Scientist: The target is bS6, a protein of the small ribosomal subunit in bacteria. Where does this 71-residue minibinder sit on it?

Target: MSFYESVFIVRQDVSLNDIDKIVDDFSKIIKDNNGAIVKKEYWGLRALAYKIGNHKKGHYYLLGLDTTPAVKQELERKMKLNENIIRFLTQKVDSISNEPSPILKNQSTENTPVIDVTAN

Starting binder: NEEEEDMKKIIKFMKEFAKLSPLFAKRFKKFLKSDDKKEVLKDMYLYALLRFYGSALFEKFAEVVKRILNQ

A model of the two together, with the target as the first chain:
Amino acid sequence: MSFYESVFIVRQDVSLNDIDKIVDDFSKIIKDNNGAIVKKEYWGLRALAYKIGNHKKGHYYLLGLDTTPAVKQELERKMKLNENIIRFLTQKVDSISNEPSPILKNQSTENTPVIDVTAN
Amino acid sequence: NEEEEDMKKIIKFMKEFAKLSPLFAKRFKKFLKSDDKKEVLKDMYLYALLRFYGSALFEKFAEVVKRILNQ
């Protein structure tokens, strides 16, 4: 069992409900294989550092994992196959903090979170 | 040229990140060996964001990354 931090970016046009379903599916892979989700953070809809196709923004999400390398590789395989995942990265870490990530504390979204204006 | 100078700046920033994080250093070595550095740079940005968000060094790094990747 090892700790991992996995950050992934979901297409801008995916609804919050569908993002929750994607996260639940990823979480199930970990939980069904005797792992745990030790952190779950939605970082919001944020500008991409680079344009991907027509997309200038994406939904950033962080999962903290307690699992095996093999199950982590299976999760990454599922992320790669999911059309709604623009990019992902998983990195082994020594520990996962229970404190909110700095990006949530020092949130610098484009002046106003898009959530208030993107009901549709 | 400007892209070569920006790539040199990015490598300099990544060397500083590698001093701060052994895990970043491992990824940086793979970046240096890659045939498609701009594609791998997208991954390096996420590695740096995860570890160094909020630092002045990351802000400067991110600015140059955005310039290179949006050309």
């Amino acid at each position: 069992m090892s700790f991992y931090e996995s950050v992934f970016i979901v297409r801008q046009d995916v609804s919050l409900n569908d993002i929750d379903k994607i996260v639940d599916d990823f979480s199930k892979i970990i939980k069904d294989n005797n792992g745990a989700i030790v952190k779950k953070e939605y970082w919001g809809l944020r500008a991409l550092a680079y344009k991907i196709g027509n997309h200038k923004k994406g939904h950033y999400y962080l999962l903290g994992l307690d699992t095996t390398p093999a199950v982590k590789q299976e999760l990454e395989r599922k992320m790669k196959l999911n059309e709604n995942i623009i990019r992902f990265l998983t990195q082994k870490v020594d520990s996962i903090s229970n404190e909110p990530s700095p990006i949530l504390k020092n949130q610098s979204t484009e002046n106003t979170p898009v959530i208030d204006v993107t009901a549709n | 040229n400007e892209e070569e100078e920006d790539m040199k700046k990015i490598i300099k920033f990544m060397k500083e990140f590698a001093k701060l994080s052994p895990l970043f250093a491992k990824r940086f070595k793979k970046f240096l060996k890659s045939d498609d550095k701009k594609e791998v740079l997208k991954d390096m940005y996420l590695y740096a964001l995860l570890r160094f968000y909020g630092s002045a060094l990351f802000e400067k790094f991110a600015e140059v990354v955005k310039r290179i990747l949006n050309q």

Colleague: Mainly on the target's beta strands, with binder helix 3 lying against them and helix 4 meeting a neighboring loop. All structures and binding effects here are predictions, not measurements, and may be mistaken.

Scientist: The starting binder is our reference. Its L69, in helix 4, rests against target Y50. What does L69M do?

Colleague: It ranks about the same, so the reference stays. Methionine also meets Y50, though binder N70 loses its hydrogen bonds to the target backbone at A49 and K51.

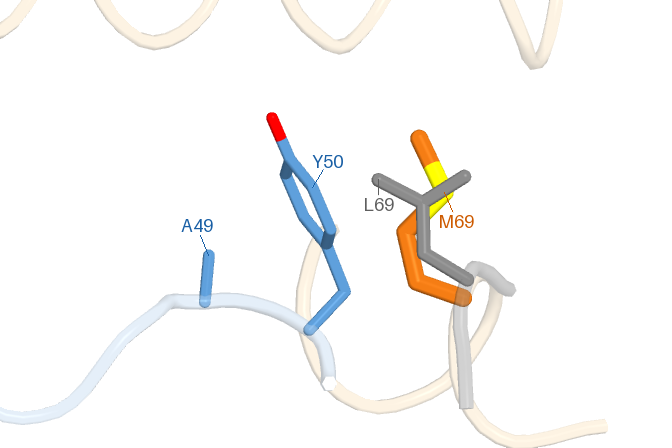
L69M beside target A49 and Y50, with the old side chain gray, the new one orange and target residues blue. Dashes in these pictures mark polar contacts in a single prediction; the text goes by what most predictions agree on, which may be fewer bonds.

Scientist: Binder K42, in helix 3, touches target Y50 and R87, close to the arginine's like charge. How about K42F?

Colleague: It is predicted to be tolerated, without gain. The ring adds contact with target I9 and A49, but binder E39 loses its salt bridge to target R87, and binder N70 its bond to target K51. These changes may cancel out.

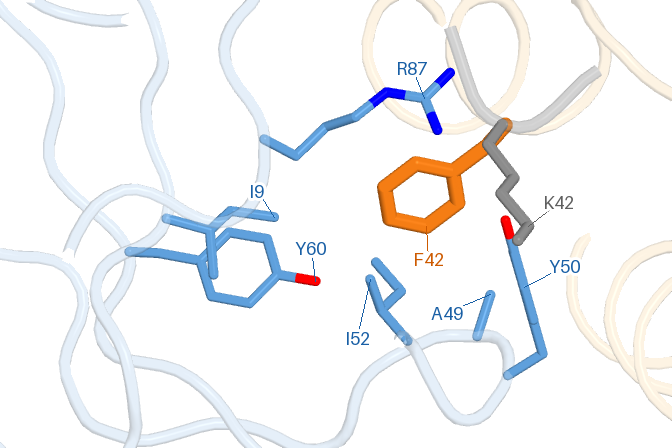
K42F among target I9, A49, Y50 and R87.

Scientist: On the same helix, R51 forms a salt bridge with target E5. What happens with R51V?

Colleague: It ranks far worse. No reliable placement of the binder emerges, so there are no new contacts to read. Valine cannot pair with glutamate, which suggests the salt bridge matters.

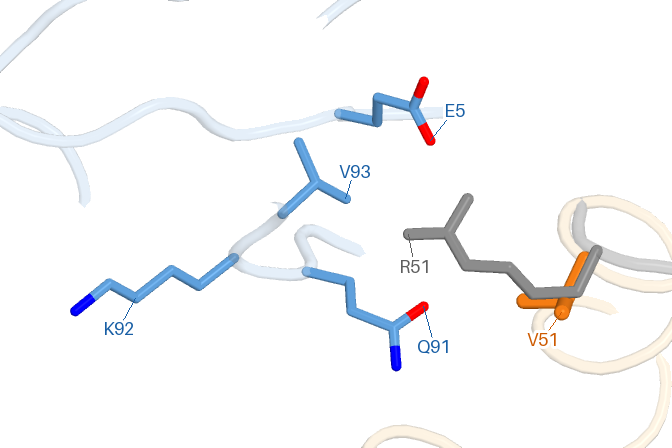
R51V laid onto the reference pose, near target E5, Q91, K92 and V93.

Scientist: In helix 4, N70 hydrogen-bonds to the backbone of target A49 and K51 and touches Y50. And N70E?

Colleague: Predicted binding is about unchanged. Glutamate only grazes A49 and Y50, so those hydrogen bonds seem dispensable.

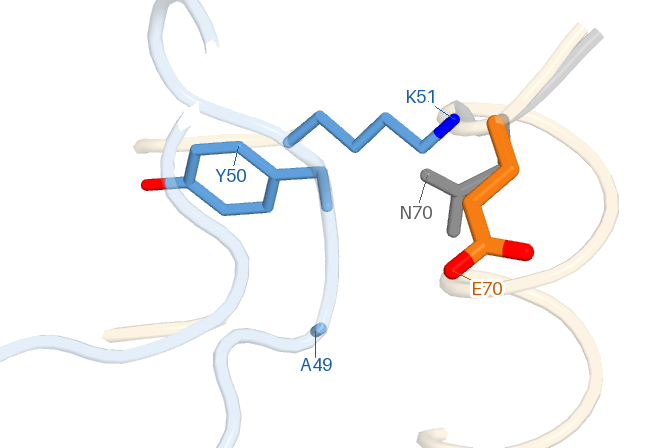
N70E beside target A49, Y50 and K51.

Scientist: Y47, in helix 3, lies against target L89 and Q91. What if Y47F removes its hydroxyl?

Colleague: The variant ranks level with the reference. Phenylalanine keeps the same neighbors, so the ring probably does the work.

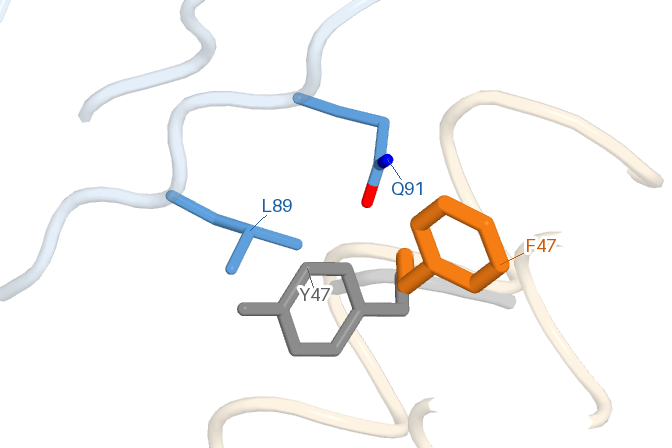
Y47F with target L89 and Q91.

Scientist: Back at binder N70 and its bonds to the target loop, how does N70D fare?

Colleague: It is predicted to bind about as well. Aspartate merely brushes target A49, Y50 and K51. Like glutamate, it cannot donate asparagine's hydrogen bonds, again at little apparent cost.

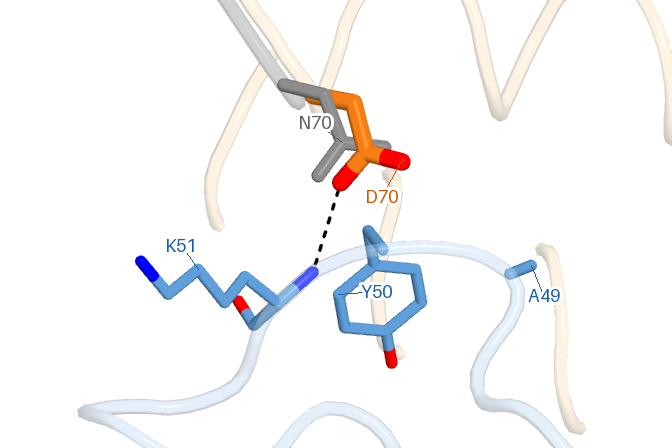
N70D beside target A49, Y50 and K51.

Scientist: L50, in helix 3, sits against target W43. What about L50S?

Colleague: That edit is predicted to diminish binding. The binder's placement becomes uncertain, but a small, polar serine plausibly cannot replace leucine's hydrophobic packing.

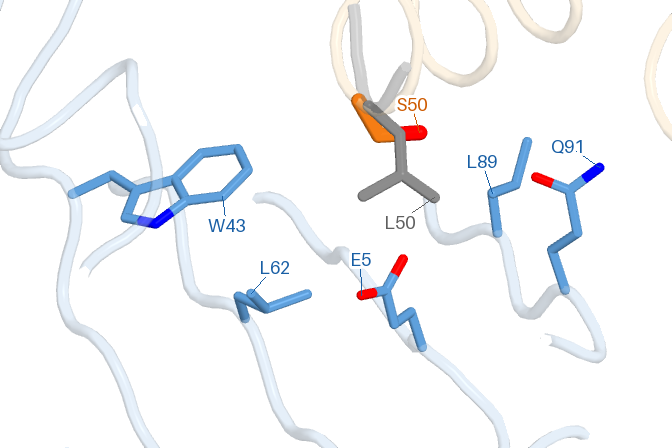
L50S laid onto the reference pose, near target E5, W43 and L62.

Scientist: The reference is still the starting binder. Its I10, in helix 1, has no consistent contact with the target. What does I10L do?

Colleague: It ranks better and becomes the reference. Leucine makes no lasting target contact either, but binder R27 now meets target L89, and binder L46 reaches target I9 and Y60. The edit may act indirectly, by adjusting how the helices settle.

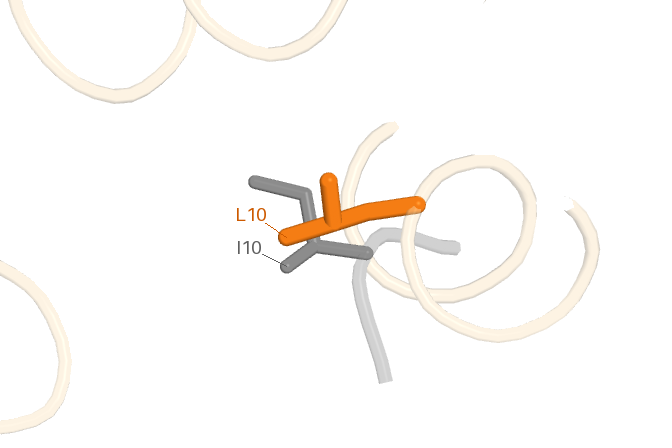
I10L, with no target residue close enough to be drawn.

Scientist: In this reference, L23 of helix 2 touches target Q91. How does the round with L23N go?

Colleague: The edit is predicted to boost binding, making I10L/L23N the reference. Asparagine stays against Q91 and adds a hydrogen bond to it. An amide probably suits that polar neighbor better than a hydrocarbon does.

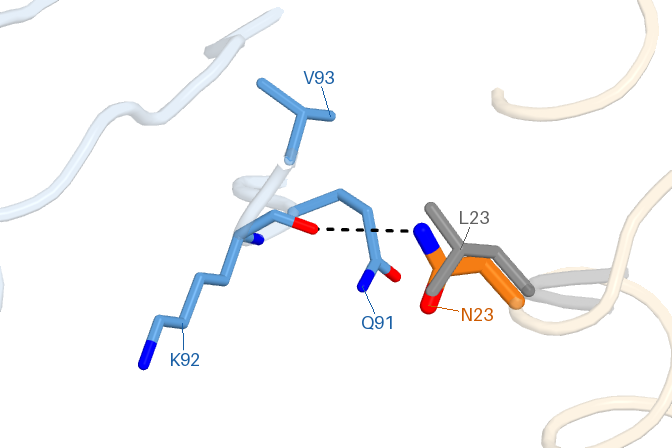
L23N beside target Q91, K92 and V93.

Scientist: Binder K42 still lies against target Y50 and the positive R87. What comes of K42N?

Colleague: It gives a poorer predicted binder. Asparagine keeps both neighbors, the like charge is gone, and binder L69 gains contact with target A49, so the contacts don't explain the decline.

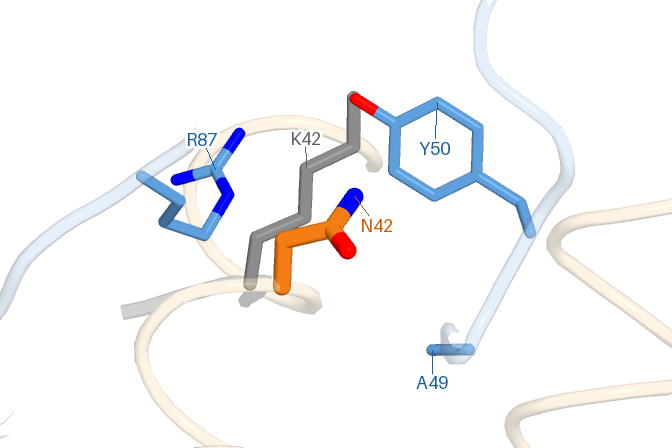
K42N near target A49, Y50 and R87.

Scientist: Y53, in a binder loop, leans on target I103 and N106. And Y53I?

Colleague: It is predicted to bind far worse. Isoleucine retains only I103. Binder L46 gains target F88, but binder D43 loses target L89, and binder L50 loses target V7 and L62. A side chain branched near the backbone may fit this loop poorly.

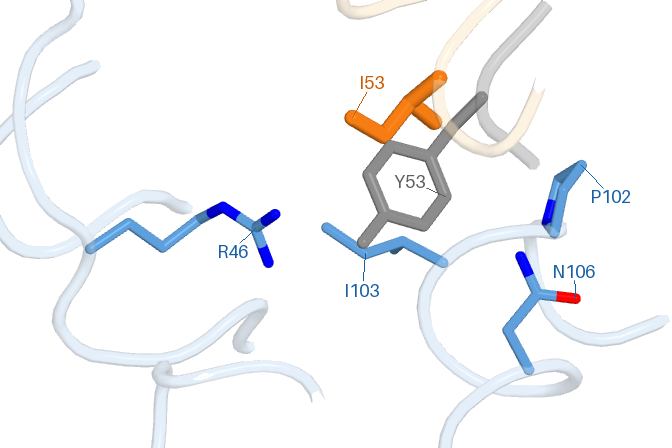
Y53I among target R46, P102, I103 and N106.

Scientist: In the reference, binder L50 now nestles among target E5, V7, W43 and L62. What does L50F do there?

Colleague: It is predicted to be severely damaging. The ring keeps those neighbors and reaches target S101, while binder L49 loses target W43. Crowding is a possible cause. Taken with serine, this suggests a space suited to a medium-sized hydrophobic residue.

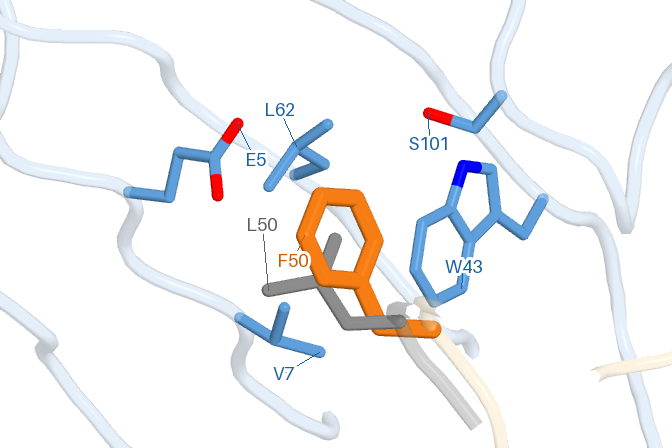
L50F among target E5, V7, W43, L62 and S101.

Scientist: Returning to binder Y53, against target I103 and N106, what about Y53P?

Colleague: It ranks about the same, and the reference keeps tyrosine. Proline touches target P102 and I103. Binder L50 again loses target V7 and L62, so neither that nor losing N106 explains isoleucine's result alone. Perhaps proline suits the loop's shape where isoleucine doesn't.

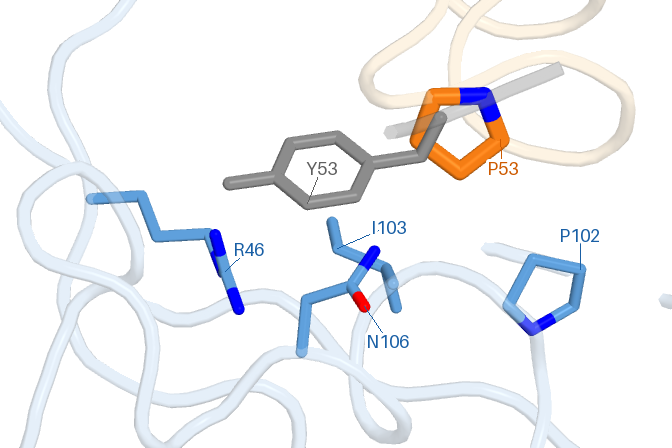
Y53P among target R46, P102, I103 and N106.

Scientist: L49, in helix 3, contacts target W43, Y60 and I103. How does L49M compare?

Colleague: It is predicted to be advantageous, so the reference becomes I10L/L23N/L49M. Methionine keeps only Y60, and the contacts don't account for the gain. Its flexible, unbranched chain might simply fit with less strain.

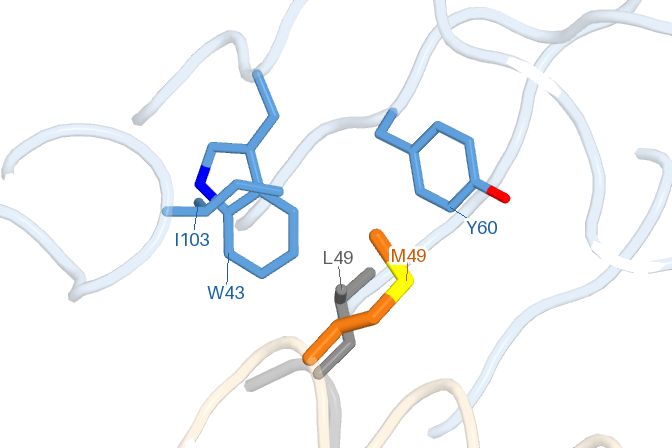
L49M near target W43, Y60 and I103.

Scientist: On this reference, with binder K42 still against target Y50 and R87, what does K42F do?

Colleague: This time it ranks worse. The ring keeps both and adds target I9, A49 and I52, which offers no clear reason for the drop. An edit tolerated in one sequence can be costly in a close relative.

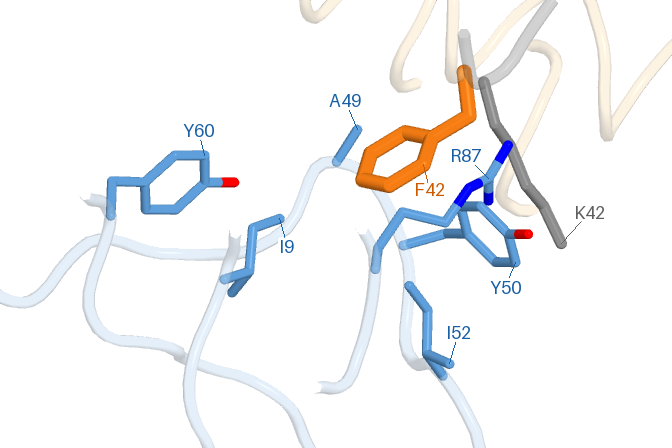
K42F among target I9, A49, Y50, I52 and R87.

Scientist: R27, in helix 2, lies against target L89 and hydrogen-bonds to Q91. What happens with R27N?

Colleague: It is predicted to diminish binding sharply. Asparagine still bonds to Q91 but loses L89. Binder N23 also loses its hold on target Q91 and its hydrogen bond to the backbone of target K92. Arginine's long chain probably both covers L89 and helps position helix 2.

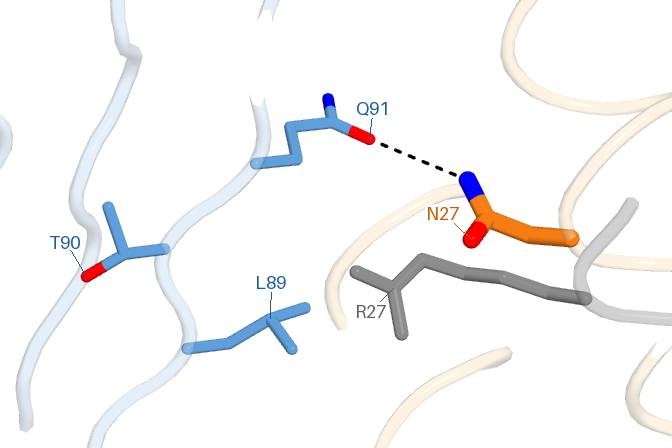
R27N beside target L89, T90 and Q91.

Scientist: Which design ranks best overall?

Colleague: I10L/L23N/L49M, a far better predicted binder than the start, with a confidently modelled interface.

Its sequence: NEEEEDMKKLIKFMKEFAKLSPNFAKRFKKFLKSDDKKEVLKDMYLYAMLRFYGSALFEKFAEVVKRILNQ

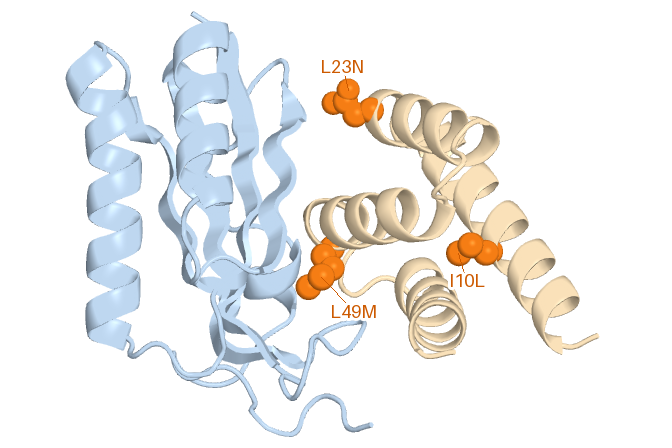
The whole final complex, with the target pale blue, the binder pale orange and side chains that differ from the start as orange spheres.

Scientist: So what does this target want from a binder?

Colleague: The predictions favor a hydrophobic face on helix 3, flanked by complementary charges. Binder L46, Y47, M49 and L50 cover target W43, Y60, L62 and L89. Position 47 accepts tyrosine or phenylalanine, 49 prefers methionine to leucine, and 50 prefers leucine to serine or phenylalanine. Binder R51 pairs with target E5, and binder E39 and D43 with target R87, though no edit probes those acids or L46.

On helix 2, they favor an amide at 23 and a long arginine at 27, both bonding to target Q91. Away from the interface, leucine at 10 ranks above isoleucine. Helix 4 looks more forgiving, accepting methionine at 69 or an acid at 70.

They weigh against shortening binder R27 to asparagine, trading R51 for valine, or putting isoleucine at 53, where tyrosine or proline serves. They also favor keeping binder K42, despite its like-charged neighbor on the target.